The target is the PqqD family peptide modification chaperone from an Actinomycetes bacterium, possibly a single domain of it.

Target sequence: MVIWSRAGNVLWRSVPGYLVLATDGGTPSEVFGSGSEVWELLQHPVETEALVTALAEAYSTTVELVRPAVERLLEQLLAGGYVEQTG

Starting nanobody, numbered sequentially rather than by an antibody scheme: QVQLVESGGGLVQPGGSLRLSCAASGSISSLHIVGWYRQAPGEQRESVASMPSSGGTRYADSVKGRFTISRDNAKNTVALQMNSLKPEDTAVYYCHALRFRRRSFYDYWGQGTQVTVSS

Folding the sequences together gives this model.
Amino acid sequence: MVIWSRAGNVLWRSVPGYLVLATDGGTPSEVFGSGSEVWELLQHPVETEALVTALAEAYSTTVELVRPAVERLLEQLLAGGYVEQTG
Amino acid sequence: QVQLVESGGGLVQPGGSLRLSCAASGSISSLHIVGWYRQAPGEQRESVASMPSSGGTRYADSVKGRFTISRDNAKNTVALQMNSLKPEDTAVYYCHALRFRRRSFYDYWGQGTQVTVSS
Repeated sequence: MVIWSRAGNVLWRSVPGYLVLATDGGTPSEVFGSGSEVWELLQHPVETEALVTALAEAYSTTVELVRPAVERLLEQLLAGGYVEQTG
Repeated sequence: QVQLVESGGGLVQPGGSLRLSCAASGSISSLHIVGWYRQAPGEQRESVASMPSSGGTRYADSVKGRFTISRDNAKNTVALQMNSLKPEDTAVYYCHALRFRRRSFYDYWGQGTQVTVSS
């Protein structure tokens, strides 16, 4: 069971169509697609399954269709230092 | 301070083409994202195309294959080539830029240029 949360000291801005994130001293990164919605749900620590379920409901689709994109997005955010995971 | 000025809007027949241009008064190389948005009366402003500094371009599904965003760093301009125009493309088009500086993001918007697609 993996819990995700926003890393500390992340600056961000949500615009229509994408999310932009930056850490101290880092180059800003652009995240397209569901990035803004995922980031909003990460205001509080959230388990992977709860996140996937919330997005499937928001987009009126199935967990199976949403999960791969959400997992790729979480990996991208983790690699950039924008989120943390705990087990 | 960056100022953005759009040009190239107008009245065009369905199926026609227009090329919008956005001139920036400041250095475009300092902008992390440049792009085009549009807003029809009574609707929310929506992203049409964007060109982040990280590379790649993004288009709204409704314009893919018909519109092309481009950047000319030497002329300090961003352009939107609009082909196969439809009445649904009628809107005010805005140039947008996003800058990251001093631990903050700044948005810059042009004043807009009207595109009307009508017979």

All structures and outcomes here are computed predictions, and none has been checked by experiment.

Put plainly, is the binder helped or harmed by valine in place of His32, glutamate in place of Leu98 and tyrosine in place of Phe105? Its predicted binding is harmed. Originally His32 rests against target Pro28, Leu98 against target Val20, and Phe105 across target Leu11, Trp12, Arg13, Val20 and Pro28. The variant cannot be placed reliably, so its contacts are unknown. A charge beside nonpolar Val20 may be costly, but no mutation is isolated. The starting design remains the baseline, the best design so far, on which each round builds.

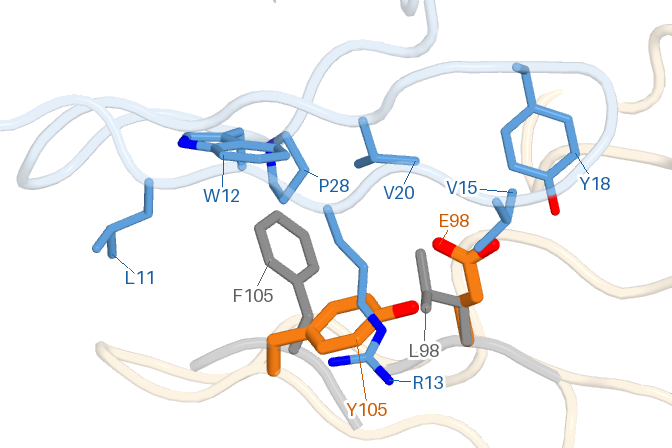
Tyrosine at 105 and glutamate at 98 are overlaid on the earlier pose near target Arg13 and Val20, with old side chains gray, new ones orange and target residues blue. Here and below, any dashes link polar atoms that lie close in one sampled model; only those that persist from model to model count as bonds in the text.

Consider leucine in place of Pro52, lysine in place of Arg58 and leucine in place of Asp107. Do they raise, lower or preserve binding? They are predicted to lower it, and are dropped. In the baseline, Pro52 meets target Glu30, Arg58 meets target Phe32, and Asp107 forms a salt bridge with target Arg13. Leucine cannot supply that charge pairing, which may contribute, although the variant yields no dependable pose to inspect.

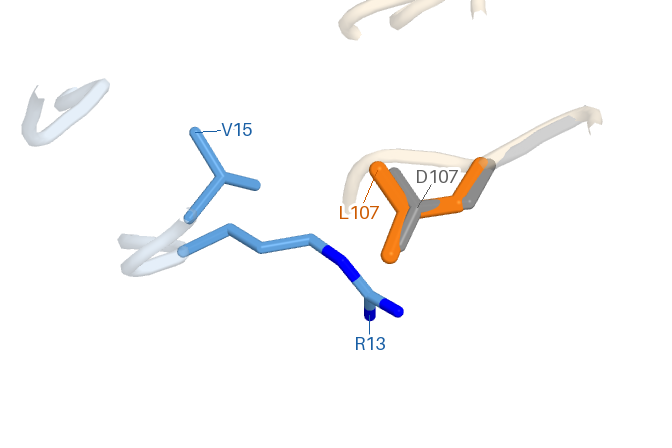
Leucine in place of Asp107 is overlaid on the earlier pose near target Arg13 and Val15.

Do threonine in place of Pro52, valine in place of Phe100 and proline in place of Asp107 bring stronger binding than the baseline's? No, modelled binding weakens, and the baseline stands. The new contacts are uncertain. Previously Pro52 lies against target Glu30, and Phe100 covers target Leu11, Ala22 and Pro28. Valine may be too small for that patch, and proline gives up the charge facing target Arg13, but these effects cannot be separated.

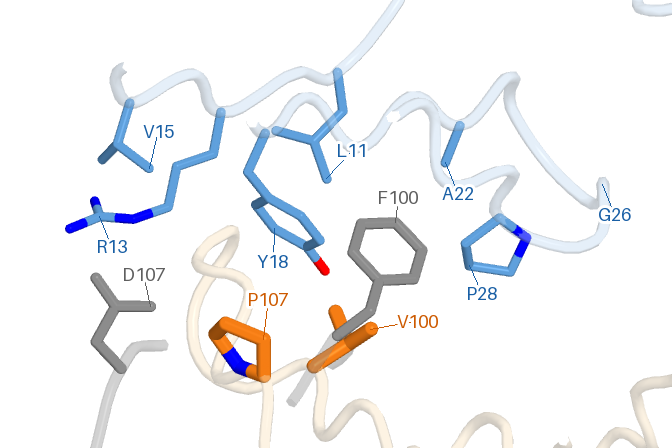
Valine at 100 and proline at 107 appear with target Leu11, Arg13, Ala22 and Pro28.

Could asparagine in place of Ser53 give the binder a tighter hold? No, the predicted hold stays similar. Serine has no steady partner, and asparagine only grazes target Glu30. Elsewhere, binder His32 gains contact with target Val20 and Glu30, hydrogen bonding to the latter, while binder Ile33 leaves Glu30 and binder Tyr37 leaves target Pro16. These shifts may cancel, and serine stays.

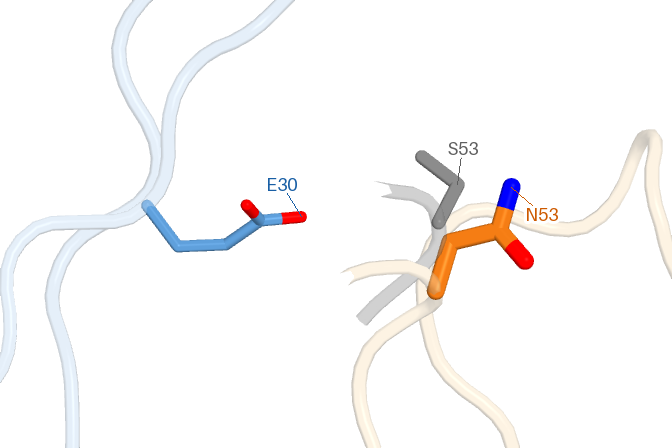
Asparagine in place of Ser53 is shown beside target Glu30.

Does tryptophan in place of Phe100 weaken binding? No, it strengthens predicted binding and joins the baseline. Both rings, carried on the CDR3 loop, sit against target Leu11, Ala22 and Pro28, and the larger one plausibly covers this nonpolar patch more fully. Binder Pro52, Leu98 and Phe105 also gain contacts with target Tyr18, Arg13 and Ala22, respectively. The improvement comes despite binder Ile33 losing target Glu30, and binder Tyr37 losing its packing and hydrogen bond with target Pro16.

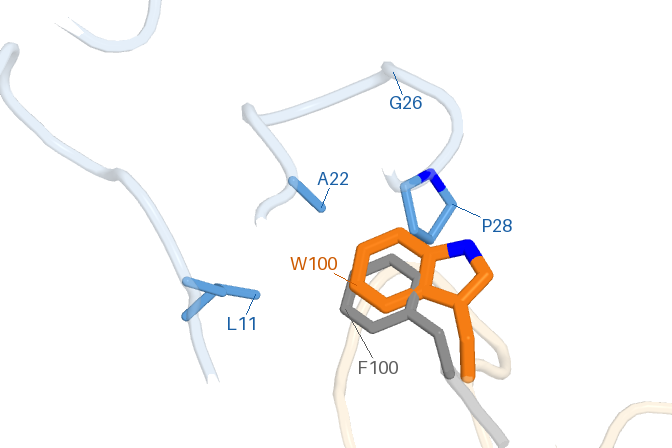
Tryptophan in place of Phe100 is shown with target Leu11, Ala22 and Pro28.

Does leucine in place of His32 help or harm binding? It helps, by prediction, and is carried forward. Histidine at this CDR1 position lies against target Val20 and Pro28, whereas leucine only brushes target Tyr18 and Val20. The contacts therefore do not explain the gain, though a nonpolar side chain may be comfortable among such neighbors.

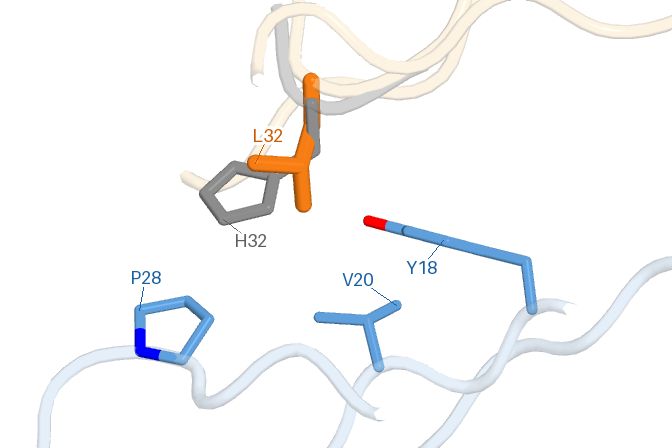
Leucine in place of His32 appears near target Tyr18, Val20 and Pro28.

Take tyrosine in place of Leu98. Does it raise, lower or preserve binding? It lowers computed binding sharply, so leucine stays. Leu98 rests against target Arg13 in the baseline, and with tyrosine no trustworthy pose emerges. Because this mutation comes alone, the loss belongs to it. A reasonable inference is that the space beside the target's strand accepts leucine but not a long, rigid ring with a polar tip.

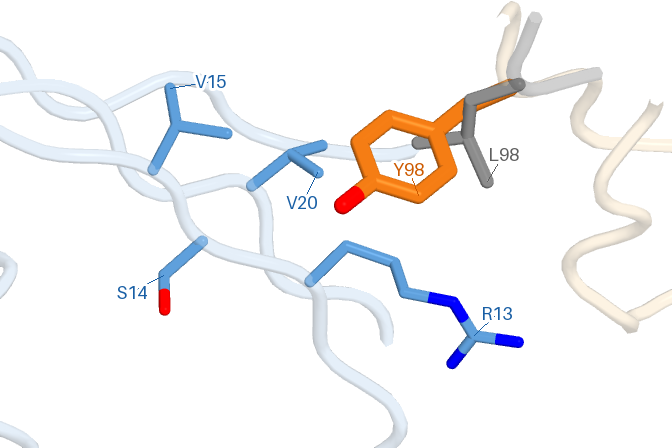
Tyrosine in place of Leu98 is drawn with target Arg13, Val15 and Val20.

Does methionine in place of Leu32 bring stronger binding than the baseline's? No, predicted binding roughly matches it, and leucine is kept. Where leucine skims target Tyr18 and Val20, methionine settles against target Val20 and Pro28, and binder Arg103 picks up a salt bridge with target Asp24. Either nonpolar residue seems acceptable here, and added contacts need not mean a better design.

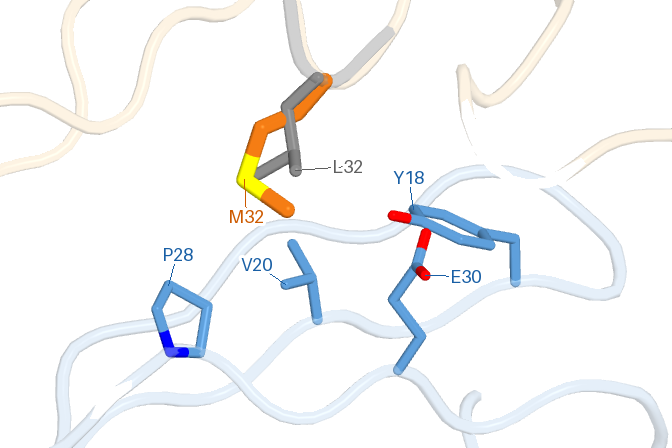
Methionine in place of Leu32 is shown among target Tyr18, Val20, Pro28 and Glu30.

Could leucine in place of Ile33 tighten the hold on the target? Yes, a tighter hold is predicted, and Leu33 enters the baseline. Isoleucine contacts target Tyr18, and leucine keeps that contact while also reaching target Val15. The side chains are equal in size and both nonpolar, so shape is the likely cause: branching farther from the backbone may fit this surface better.

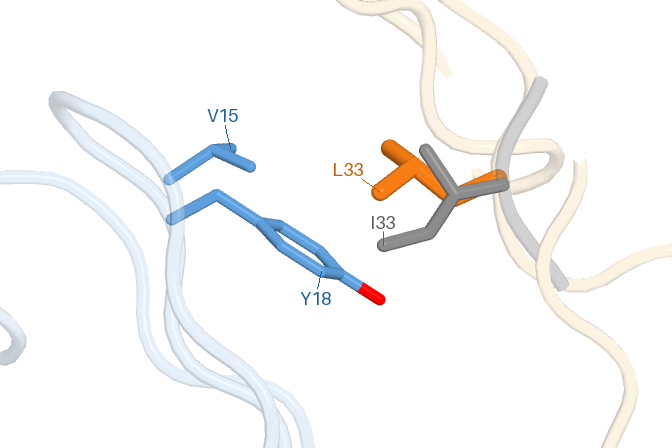
Leucine in place of Ile33 appears beside target Val15 and Tyr18.

Does histidine in place of Arg58 weaken binding? No, modelled binding looks unaffected. Arginine lies against target Gly17 and Phe32 and donates a hydrogen bond to the Gly17 backbone. Histidine keeps both neighbors, loses the bond and adds contact with target Tyr18. The trade appears about even, and the baseline retains arginine.

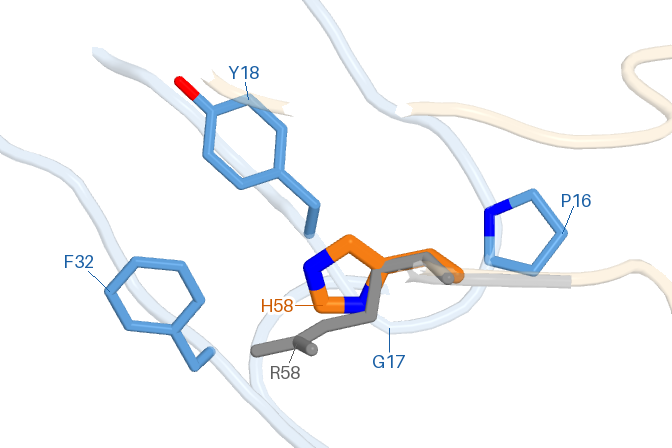
Histidine in place of Arg58 is drawn with target Pro16, Gly17, Tyr18 and Phe32.

In plain terms, do alanine in place of Pro52, arginine in place of Gly56 and histidine in place of Arg58 help or harm? They help predicted binding, and all three CDR2 mutations are adopted. Ala52 keeps proline's contacts with target Tyr18 and Phe32, and Arg56 reaches Phe32 where glycine has no lasting partner. His58 stays on target Gly17, exchanges Phe32 for target Pro16, and hydrogen bonds to the backbone of Pro16 instead of Gly17.

Elsewhere, binder Ser47 shifts from target Val15 to Pro16, the backbone of binder Phe105 gains a hydrogen bond to target Arg13, and binder Ser54 loses one to target Glu30. Since histidine alone is neutral, the gain probably needs at least one of its companions.

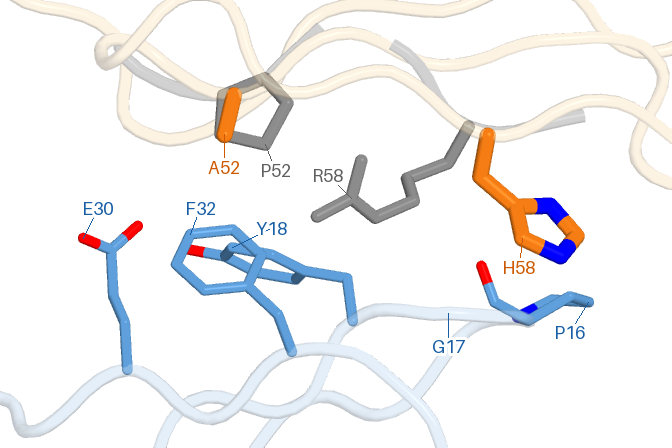
Histidine at 58 and alanine at 52 appear with target Pro16, Gly17, Tyr18 and Phe32.

Consider alanine in place of Leu32, tyrosine in place of Arg103 and arginine in place of Ser104. Is binding raised, lowered or preserved? It is greatly lowered in the prediction, and the set is discarded. Ala32 gives up leucine's packing against target Val20 and merely grazes target Tyr18 and Glu30. Tyr103 rests on target Gly25 instead of pairing with target Asp24. Arg104 loses serine's faint touch on target Leu11, and binder Phe105 loses target Ala22. Reduced nonpolar packing and the missing salt bridge may both matter.

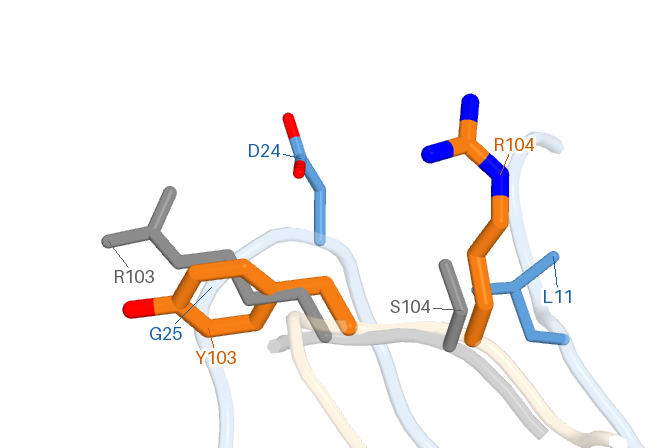
Tyrosine at 103 and arginine at 104 are shown with target Leu11, Asp24 and Gly25.

Does methionine in place of Arg56 produce stronger binding than the baseline's? No, computed binding is about level, and arginine stays. Both side chains lie against target Phe32. This suggests that the contact depends on having a side chain to lay on the ring, with little need for a positive charge.

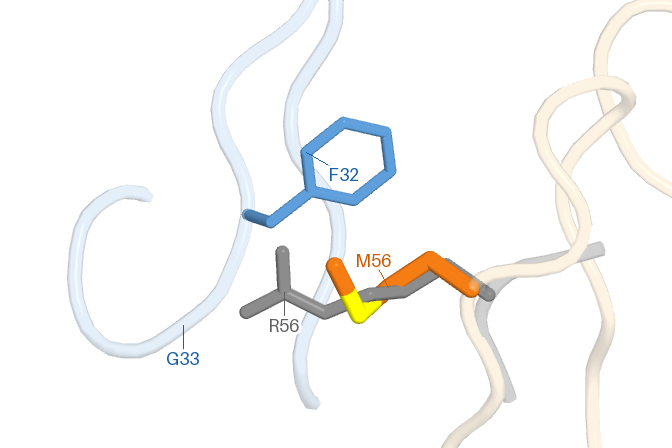
Methionine in place of Arg56 appears beside target Phe32 and Gly33.

Could asparagine in place of Leu33, isoleucine in place of Arg56 and phenylalanine in place of Arg103 give a tighter hold? No, a looser hold is expected, and the baseline is unchanged. Binder positions 33 and 56 still meet target Tyr18 and Phe32, respectively, while Phe103 trades the salt bridge with target Asp24 for contact with target Gly25. That trade, or a polar amide against Tyr18, could account for the decline.

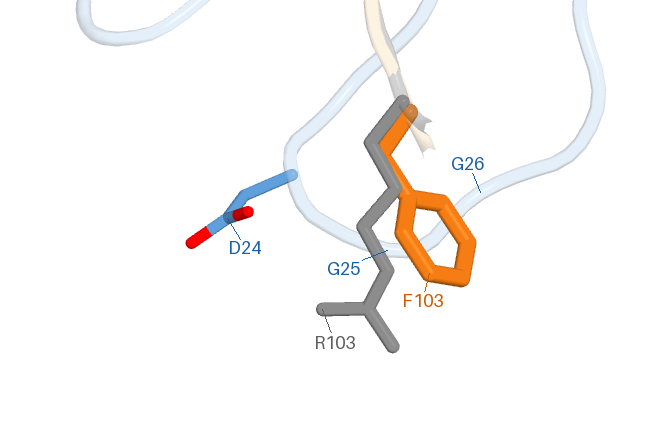
Phenylalanine in place of Arg103 is drawn near target Asp24, Gly25 and Gly26.

Does threonine in place of Ser50 weaken binding? No, predicted binding looks much the same. Serine makes only glancing contact with target Pro16, and threonine has no consistent partner. The position seems to contribute little directly, and serine is retained.

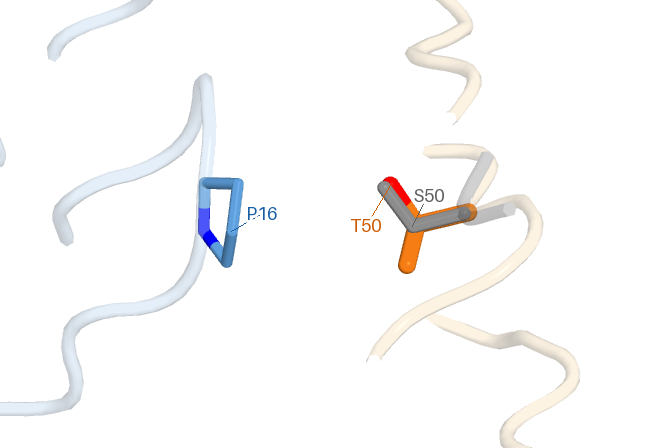
Threonine in place of Ser50 is shown near target Pro16.

Do isoleucine in place of Arg56, isoleucine in place of His58 and asparagine in place of Arg103 help or harm binding? Neither, really, according to the prediction, so none is kept. Ile56 maintains contact with target Phe32. Ile58 loses target Pro16 and its hydrogen bond but lies against target Gly17, Tyr18 and Phe32. Binder Ser47 moves from Pro16 to target Val15, and binder Ala52 loses Tyr18. Asn103 replaces the salt bridge with hydrogen bonds to target Asp24 and the target's Gly25 backbone, hinting that a neutral polar partner can serve this loop.

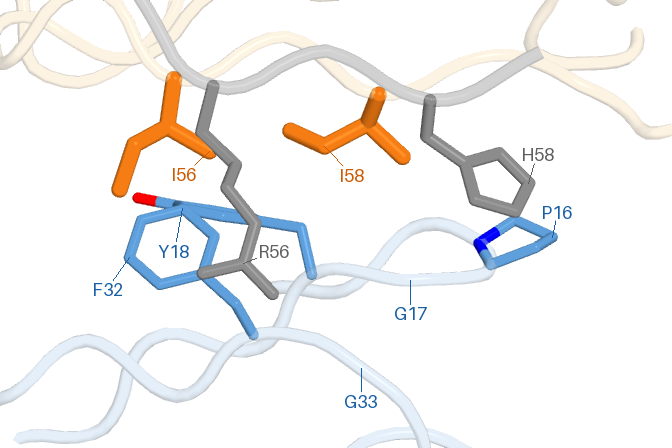
Isoleucines at 56 and 58 appear with target Pro16, Gly17, Tyr18 and Phe32.

Take asparagine in place of Leu98, tyrosine in place of Phe105 and phenylalanine in place of Tyr106. Do they raise, lower or preserve binding? They lower predicted binding severely and are rejected. In the baseline, Leu98 leans on target Arg13, Tyr106 just brushes it, and Phe105 spans target Leu11, Trp12, Arg13, Val20 and Ala22. The variant has no reliable pose. Added polarity at 98 and 105 may disturb this packing, but the blame cannot be apportioned.

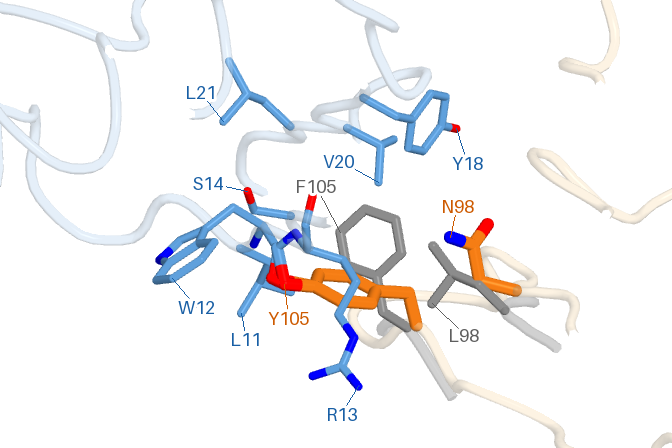
Tyrosine at 105 and asparagine at 98 are drawn with target Leu11, Trp12, Arg13 and Val20.

The best design overall comes from the eleventh round. It carries Leu32, Leu33, Ala52, Arg56, His58 and Trp100, has a confidently modelled interface, and is predicted to bind far better than the starting nanobody.

Final sequence: QVQLVESGGGLVQPGGSLRLSCAASGSISSLLLVGWYRQAPGEQRESVASMASSGRTHYADSVKGRFTISRDNAKNTVALQMNSLKPEDTAVYYCHALRWRRRSFYDYWGQGTQVTVSS

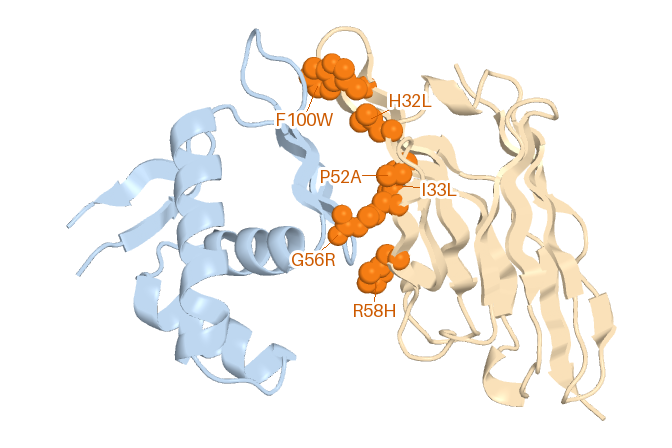
The whole final complex shows the target in pale blue and the binder in pale orange, with side chains that differ from the start as orange spheres.

Against this target, the predictions favor large aromatic side chains in CDR3: tryptophan at 100 over target Leu11, Ala22 and Pro28, and phenylalanine at 105 across the strands bearing target Trp12 and Val20. Target Arg13 is served by leucine at 98 and a salt bridge from aspartate at 107, while target Asp24 appears to prefer a charged or hydrogen-bonding partner at 103. The evidence for 103, 105 and 107 comes only from contacts and combined mutations.

In CDR1, they favor leucine or methionine at 32 near target Val20, and leucine at 33 against target Tyr18. In CDR2, Ala52, Arg56 and His58 together suit the surface formed by target Pro16, Gly17, Tyr18 and Phe32, with room for nonpolar alternatives at 56 and 58.

The clearest single mutation to avoid is tyrosine at 98. The predictions also disfavor combinations that add polarity at 33, 98 or 105, shrink 32 or 100, put an aromatic ring at 103, or remove the negative charge at 107.